# Tuning a nanobody against a Tateyamaria substrate-binding protein

An arginine on a helix marks this site, offering a positive charge near a run of exposed loop backbone. It belongs to our target, a phosphate/phosphite/phosphonate ABC transporter substrate-binding protein from Tateyamaria. The binder is a 125-residue nanobody. All structures and substitution effects here are computed, not measured.

Target: MIAFLGMYDMPHAASAYDRLWAAIRDDLGAGPKNIDRSIDPWTAWQSLDLVLAQTCGLPYRARLFDQVNLVGTPDYGLRDCPKGYYYSYLVRRRGETRNLRDLVHGGTIAFNEPLSQSGWAAPVAYLADLGLGPVETMQTGAHLASARAVLAGHADYAAIDAITYLMWDYAEPQVFADLEAFTRTEPTPGLPFITSRTADPKPIAAAVTRAIDGLSAEDRDILMLKGLAQIPQESYRALPIPPLP

Starting nanobody: QLQLQESGPGLVKPSETLSLTCTVSGGSISSDDYIWGWIRQPPGKGLEWIGHIVHTGSTDYNPSLENRVTISVDTSKNQFSLKLSSVTAADTAVYYCARGFAAFDNYLRPGLRYRGQGTLVTVSS

The predicted pose of the binder on its target:
């Protein structure tokens, strides 16, 4: 049996994620003792032994939607967005003076990887709605690498998952002091919890909801979790598959 | 059966350049799904992330080392490499090459957990 909660499992949050999983498992009366921190995400997401995982909205709508059951979407309480929705911050070096059009036309976007909703699909869609698109691109392999590429002057802007950005600010605010979020993308459905196609998601959703409601104040702040939203498959599937970079 | 094998000199003199190659077999280095990195462990200390490279050539380095580090990739040989310049005794460590998951790693390089056997590099006069 597999539990995979690696999408926001930062070092400062790791013990809080362990406590959250223990509460879920104890409520279900089933599941692995520990979160699997070493498994390939695609192996976990596609396993018939999966009890609970978090995935990204783009892998879900592109490949997983007919292979897994949705449990629900964690709500991180982001400002000005529906429960369980999220967005990306567009970030630049503090002190950058170009407006968005000049920044895009003259600059390089850093992105973690092509199958990222927050790092690629969201900024492409945001710019397209303004009649713009990335000109020069740099694949960096991670949101943190994208932020560092911008800070170092190797790239000029990036889109970073807002939950990731806020967790960085919570844990290590001085590391990113010279990085500036200057706008954000439109809200889209957040990173859903899924289970195996053969599992009933309803008892799992109830256990997750109770476990989130039972978090200590400290763990709630660390994990940023407010609750579990029910966002139907259709809301995920309505979003486009972005062009390759 | 993906395999990562470190190769290079085990002894380097102070002020010289440490140079290591990682040969990847049983899989392709050319993938958008993975990053390729270097980690080291000094004697009696924890693991230290050195940096990573994506197959298209873009790098991210540990800020404490970035002035001395070059990581490169040769996709035609299915290899990536590390150069660390101006070494001192503090650079003595077991060096590992590793694979990580690009889509997964939002903060740290915890996905650099698929590692080679490691190679000891000693910096000594």
């Amino acid at each position: 049996m597999i539990a995979f909660l690696g999408m926001y499992d930062m070092p400062h949050a790791a013990s809080a994620y362990d406590r959250l999983w223990a509460a879920i498992r104890d409520d279900l009366g089933a599941g692995p003792k520990n979160i699997d921190r070493s498994i390939d995400p695609w192996t976990a997401w596609q396993s018939l032994d999966l009890v609970l995982a978090q995935t990204c909205g783009l892998p879900y709508r592109a490949r997983l939607f007919d292979q897994v059951n949705l449990v629900g979407t964690p709500d991180y309480g982001l400002r000005d967005c529906p429960k369980g929705y999220y967005y990306s911050y567009l970030v630049r070096r503090r002190g950058e003076t170009r407006n968005l059009r000049d920044l895009v036309h003259g600059g390089t976007i850093a992105f973690n990887e092509p199958l990222s909703q927050s790092g690629w699909a969201a900024p492409v869609a945001y710019l397209a709605d303004l009649g713009l698109g990335p000109v020069e691109t740099m694949q960096t392999g991670a949101h943190l690498a994208s932020a560092r590429a911008v800070l170092a002057g190797h790239a000029d802007y990036a889109a970073i998952d807002a939950i990731t950005y806020l967790m960085w600010d919570y844990a290590e605010p001085q590391v990113f002091a010279d990085l500036e979020a200057f706008t954000r993308t439109e809200p889209t459905p957040g990173l859903p919890f899924i289970t195996s196609r053969t599992a009933d998601p309803k008892p799992i959703a109830a256990a997750v909801t109770r476990a989130i409601d039972g978090l200590s104040a400290e763990d709630r702040d660390i994990l940023m979790l407010k609750g579990l939203a029910q966002i139907p498959q259709e809301s995920y599937r309505a979003l486009p598959i972005p062009p390759l970079p | 059966q993906l395999q990562l094998q470190e190769s290079g000199p085990g002894l380097v003199k102070p002020s010289e350049t440490l140079s290591l190659t990682c040969t990847v077999s049983g899989g392709s280095i050319s993938s958008d799904d993975y990053i390729w990195g270097w980690i080291r462990q000094p004697p009696g200390k924890g693991l230290e992330w050195i940096g990573h490279i994506v197959h298209t050539g873009s790098t991210d380095y540990n800020p404490s080392l970035e002035n001395r580090v070059t990581i490169s990739v040769d996709t035609s040989k299915n290899q990536f490499s590390l150069k660390l310049s101006s070494v001192t005794a503090a650079d003595t460590a077991v060096y590992y090459c590793a694979r990580g998951f690009a889509a997964f790693d939002n903060y740290l390089r915890p996905g650099l957990r698929y590692r080679g056997q490691g190679t000891l590099v000693t910096v000594s006069s």

Numbering runs sequentially along each chain, without an antibody scheme. All three binding loops, CDR1 to CDR3, meet the target. Each nanobody mutant is built on and compared with the incumbent, the best design so far.

## D32->F/V54->T/N106->Y

D32 (CDR1) touches target P114 and Q139, V54 (CDR2) grazes target Q139 to G141, and N106 (CDR3) hydrogen-bonds to target M7's backbone.

Q: Where does this mutant's predicted binding stand against the incumbent?

A: Behind it, with no reliable binding pose. The added aromatic bulk may fit poorly, but no single substitution can be blamed.

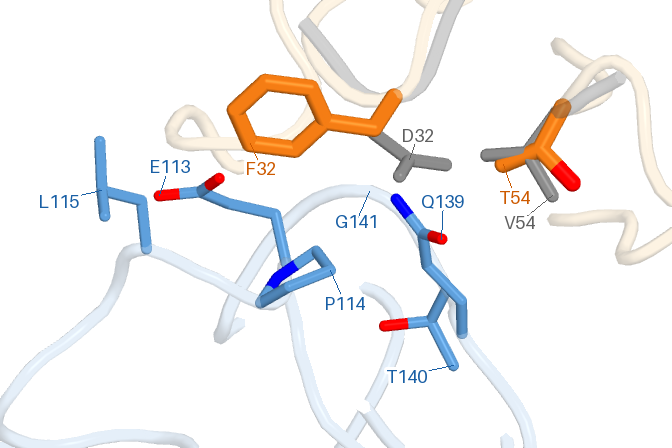
D32->F/V54->T overlaid on the earlier pose, with old side chains gray, new ones orange and target residues, including P114 and Q139, blue. These views use one predicted model apiece and draw its polar contacts as dashes; only those that persist from model to model count as bonds in the text.

## T56->Q

T56 in CDR2 brushes target Q139.

Q: How does modelled binding compare after this substitution?

A: It is comparable, so T56 stays. Q56 hydrogen-bonds to target Q139 while binder S58 loses its bond to that residue's backbone, apparently an even trade.

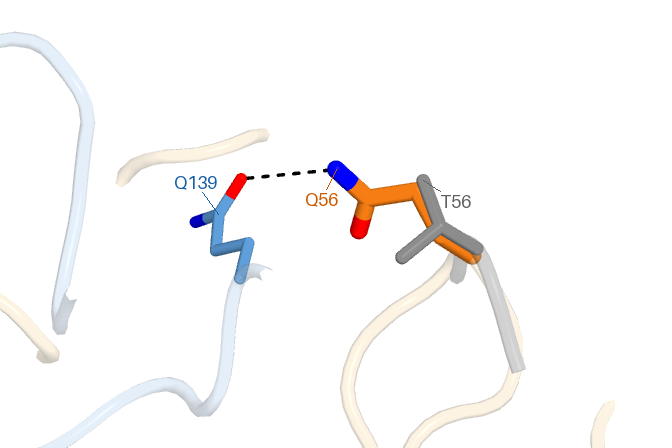
T56->Q beside target Q139.

## L108->M

L108 in CDR3 makes no consistent target contact.

Q: Does methionine weaken or strengthen the predicted grip?

A: Neither, and it is not kept. M108 rests against target P11 and E172, and binder F101 and N106 gain contacts, but these seem to add little.

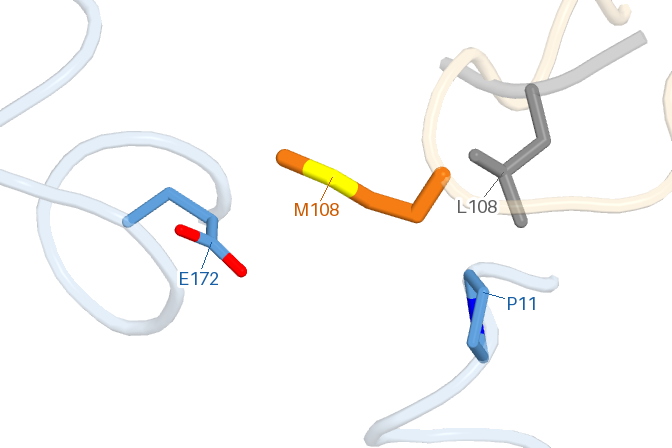
L108->M with target P11 and E172.

## D32->N/D60->E/Y107->N

D32 lies against target P114, D60 (CDR2) forms a salt bridge with target R148, and Y107 (CDR3) covers target M10 and P11.

Q: Is the prediction a gain, a loss or neutral?

A: A loss. No dependable pose emerges, leaving the cause unresolved.

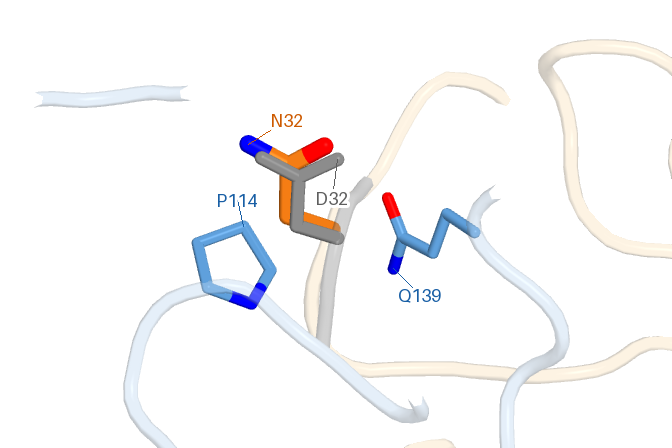
D32->N overlaid on the earlier pose, near target P114 and Q139.

## T56->G/Y61->P/F104->M

In CDR2, T56 and Y61 skim target Q139 and R148, respectively. F104 in CDR3 presses against target F4 and G6.

Q: Is expected binding better, worse or the same?

A: Worse, with uncertain placement. Proline might distort CDR2, or the F104 ring might be missed.

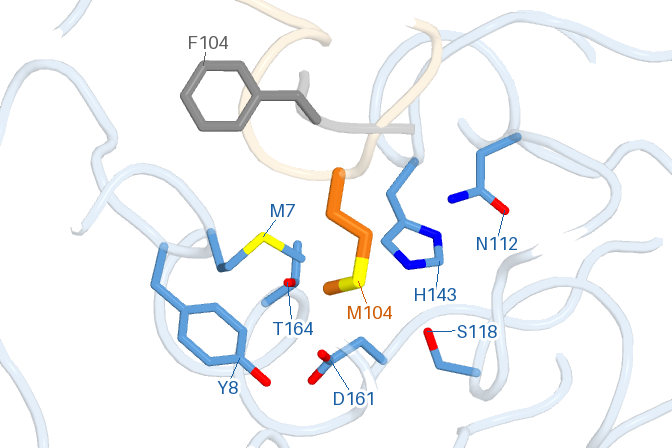
F104->M among target M7, H143 and T164.

## V54->S

V54 lightly touches target Q139, T140 and G141.

Q: With serine here, does the modelled nanobody hold on any differently?

A: Yes, it loses hold and has no clear pose. Valine's nonpolar bulk may help seat CDR2, though such light contacts hardly explain the result.

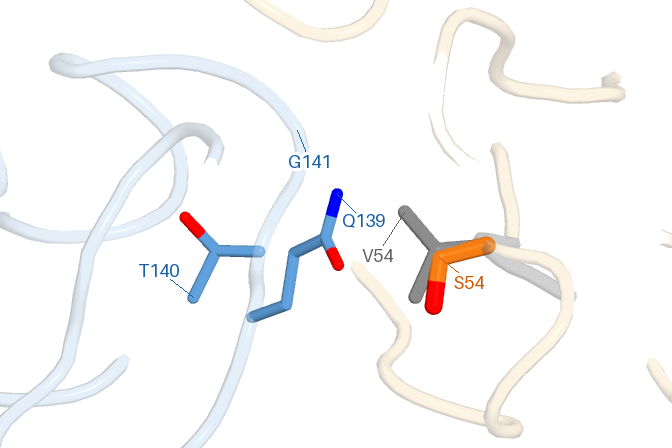
V54->S overlaid on the earlier pose, beside target Q139 to G141.

## F101->P

F101 in CDR3 lies against target D40 and P41.

Q: Where does proline put predicted binding relative to the incumbent?

A: Behind it, without a trustworthy pose. Aromatic rings stack well on prolines such as target P41, and that fit is probably lost.

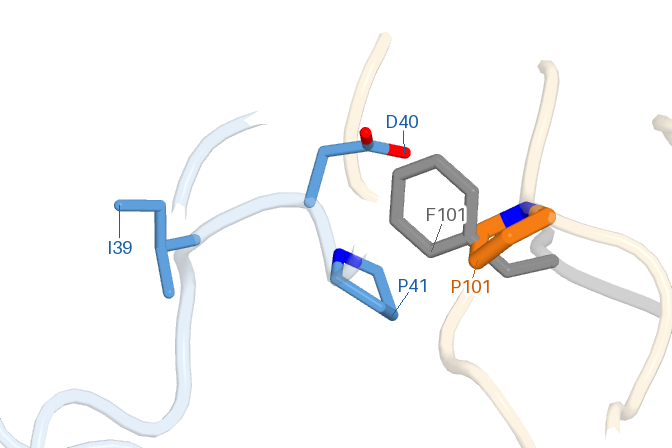
F101->P beside target I39, D40 and P41.

## Y61->F/F101->L/A102->G

Y61 grazes target R148, F101 covers target D40 and P41, and A102 (CDR3) touches target E113.

Q: How does this mutant compare in computed binding?

A: It does worse, and its placement is unclear. Trimming neighboring CDR3 side chains may cost packing, although the effects cannot be separated.

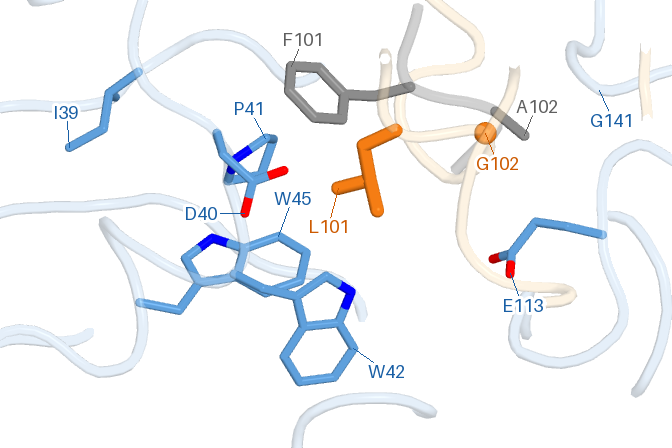
F101->L/A102->G near target P41, W42 and E113.

## D60->E

D60 sits against target A145 and pairs with target R148.

Q: Does glutamate strengthen or weaken the expected grip?

A: It weakens it, leaving no reliable pose. The charge is unchanged, so the extra length probably misplaces the carboxylate.

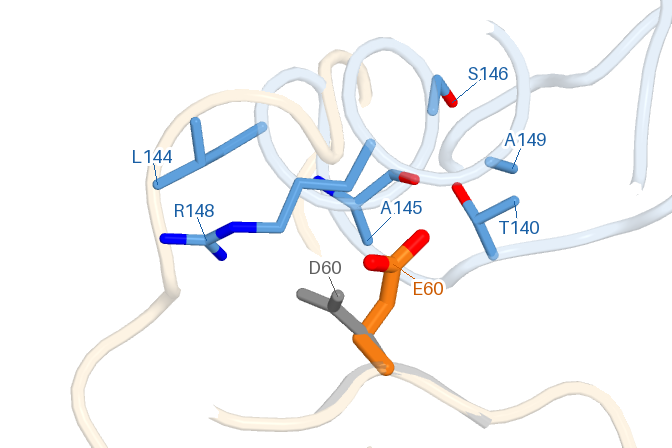
D60->E overlaid on the earlier pose, near target A145 and R148.

## D60->G/F101->L/Y107->F

D60 pairs with target R148, F101 meets target P41, and Y107 meets target M10 and P11.

Q: Gain, loss or neutral for modelled binding?

A: Loss, with no settled pose. Removing the salt bridge is one plausible cause, but both aromatic positions change too.

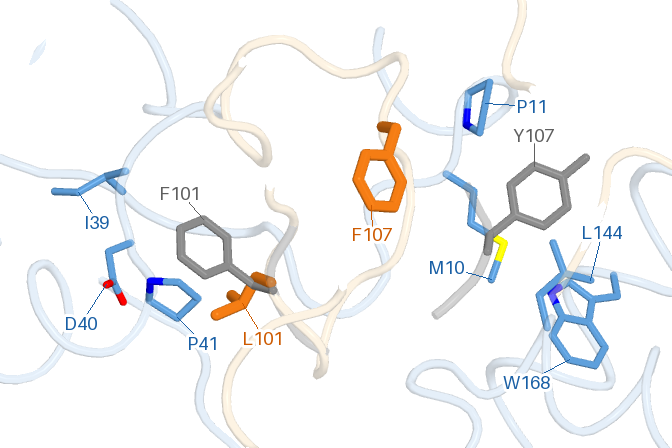
F101->L/Y107->F overlaid on the earlier pose, with target M10, P11 and P41.

## T56->V/D60->Y/R113->A

T56 brushes target Q139, D60 bridges to target R148, and R113 (CDR3) skims target R37 and S38.

Q: Is this mutant predicted to bind better, worse or the same?

A: Worse, and it cannot be placed reliably. Bulky, neutral tyrosine may be a poor stand-in for aspartate, though it is not tested alone.

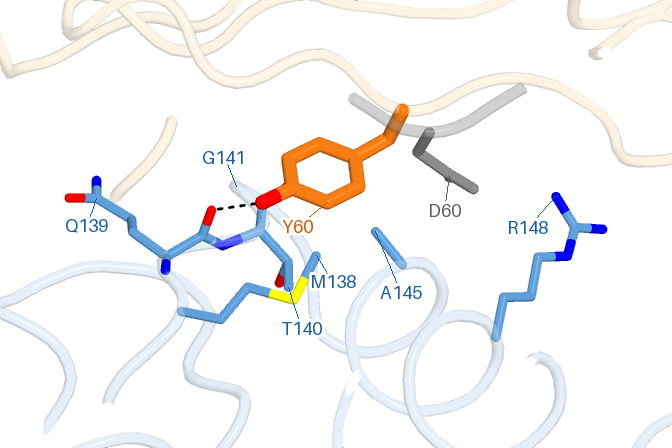
D60->Y near target A145 and R148.

## D60->V/F101->R/L108->P

D60 engages target R148 and F101 rests on target D40 and P41, while L108 lacks a regular partner.

Q: Does swapping these in change the predicted hold?

A: Yes, it slips, and the pose is uncertain. Lost charge pairing, lost ring packing or a constrained CDR3 could each contribute.

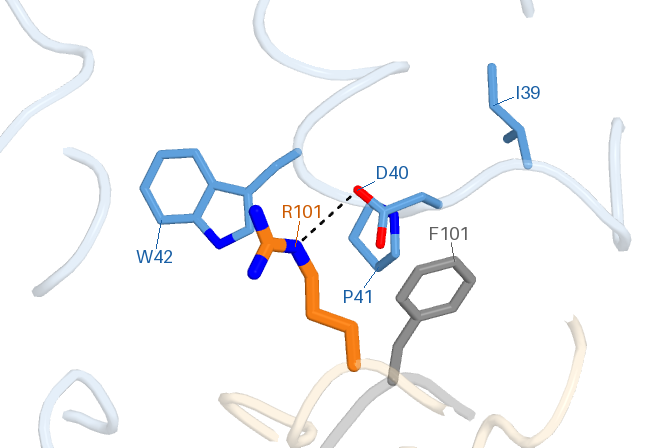
F101->R beside target D40, P41 and W42.

## F101->K

F101's ring contacts acidic D40 and nonpolar P41 on the target.

Q: Where does lysine leave modelled binding?

A: Behind the incumbent, with no convincing pose. A possible charge pair with target D40 apparently cannot replace the ring's packing.

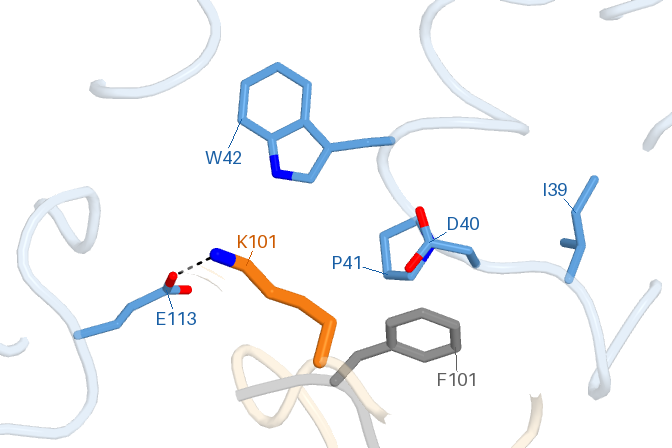
F101->K near target D40, P41 and E113.

## I35->T/D60->E/A103->N

I35 (CDR1) touches target G141, D60 pairs with target R148, and A103 (CDR3) grazes target M7 and E113.

Q: How does expected binding compare afterward?

A: It is worse, and the pose is unresolved. D60->E hurts by itself, so we learn little about its companions.

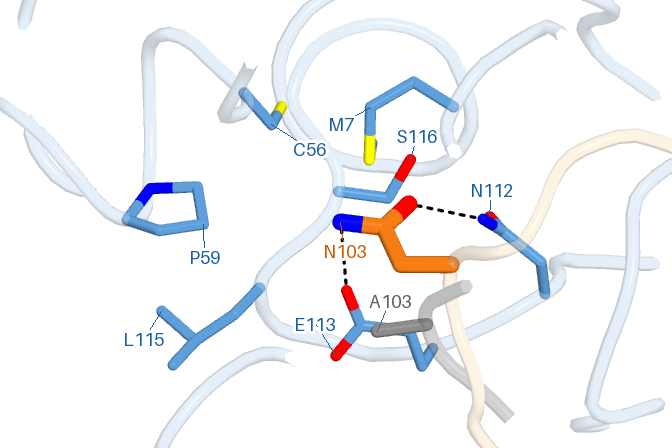
A103->N among target M7, N112 and E113.

## D33->R

D33 in CDR1 sits near target E113, which is also negative.

Q: Does arginine weaken or strengthen the predicted grip?

A: It strengthens it, and this mutant becomes the incumbent. R33 lies against target W42, while binder D105 gains hydrogen bonds to the backbone of target H143 and L144. Relieved repulsion and new packing probably outweigh the nearby positive charge of target R63.

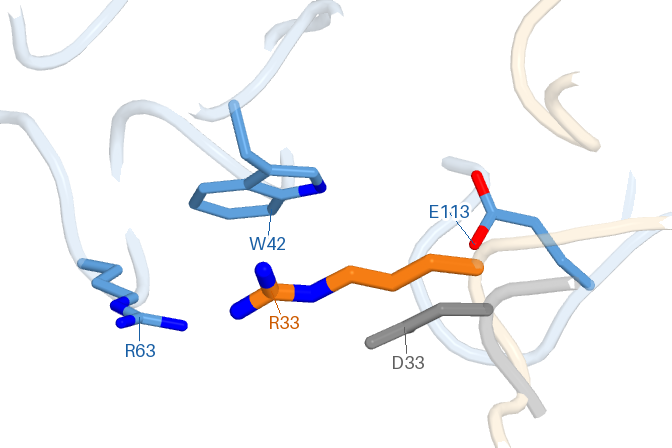
D33->R with target W42, R63 and E113.

## D32->S/N106->T/R113->W

In the new incumbent, D32 touches target P114 and makes a backbone hydrogen bond with target Q139. N106 meets target M10, and R113 meets target R37 and S38.

Q: Is computed binding a gain, a loss or neutral?

A: A large gain, and all three substitutions carry forward. S32 keeps the old contacts, while T106 and W113 have no lasting ones. Binder Y107, L108 and L112 gain packing against target A142, W168 and R37, respectively. Binder D105 loses its bond to target L144, and binder L108 leaves target E172. CDR3 may be settling into a better fit, but no substitution earns individual credit.

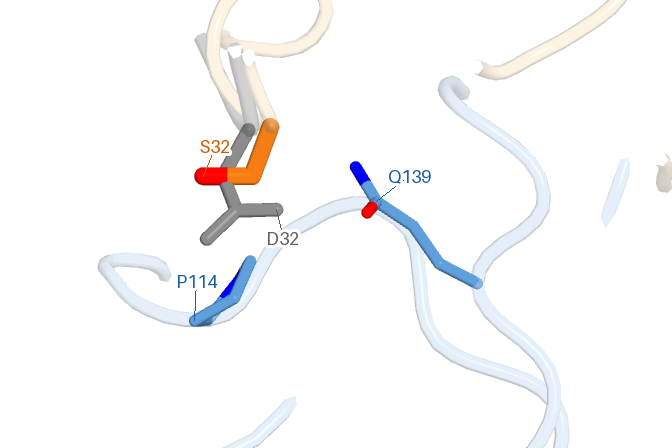
D32->S beside target P114 and Q139.

## D60->M/F101->D/R109->M

D60 pairs with target R148, and F101 covers target I39 to P41. R109 (CDR3) forms a salt bridge and hydrogen bond with target D9, and sits near the target's positive R37.

Q: Is predicted binding better, worse or the same?

A: Far worse, with no credible pose, so the incumbent stays. Removing salt bridges while putting an acid near target D40 is a likely combined cause.

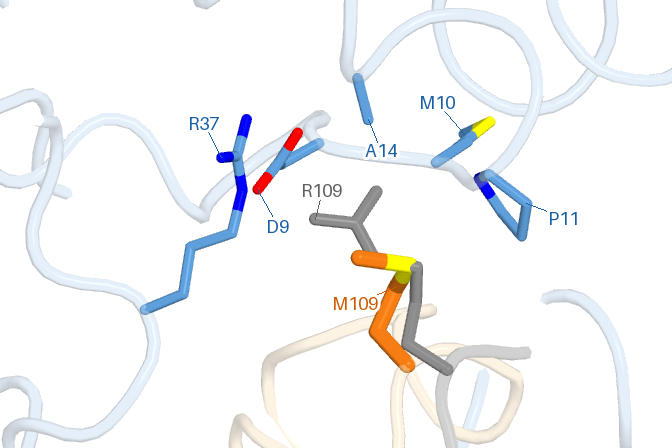
R109->M near target D9, P11 and R37.

## The resulting design

The best design carries D32->S/D33->R/N106->T/R113->W. It is predicted to bind far better than the start, with a confidently modelled interface.

Final nanobody: QLQLQESGPGLVKPSETLSLTCTVSGGSISSSRYIWGWIRQPPGKGLEWIGHIVHTGSTDYNPSLENRVTISVDTSKNQFSLKLSSVTAADTAVYYCARGFAAFDTYLRPGLWYRGQGTLVTVSS

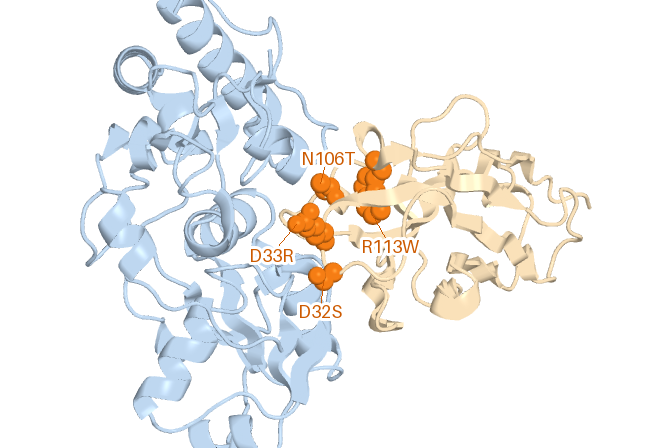
The final complex, with the target pale blue, the nanobody pale orange and changed side chains as orange spheres.

## What this target wants

The predictions favor a short acid at binder position 60 facing target R148, phenylalanine at 101 over target P41, and valine at 54 beside target T140. At binder position 33, they prefer arginine against target W42 to an acid near target E113. Binder S32, T106 and W113 are favored as a set.

In the model, polar binder residues H52, S58 and D105 hydrogen-bond to the target backbone. Binder F104, Y107 and L108 supply nonpolar packing, and binder R109 pairs with target D9, though these roles rest mainly on contacts.

The predictions argue against lengthening the binder's D60, putting serine at 54, or trading the F101 ring for proline or lysine.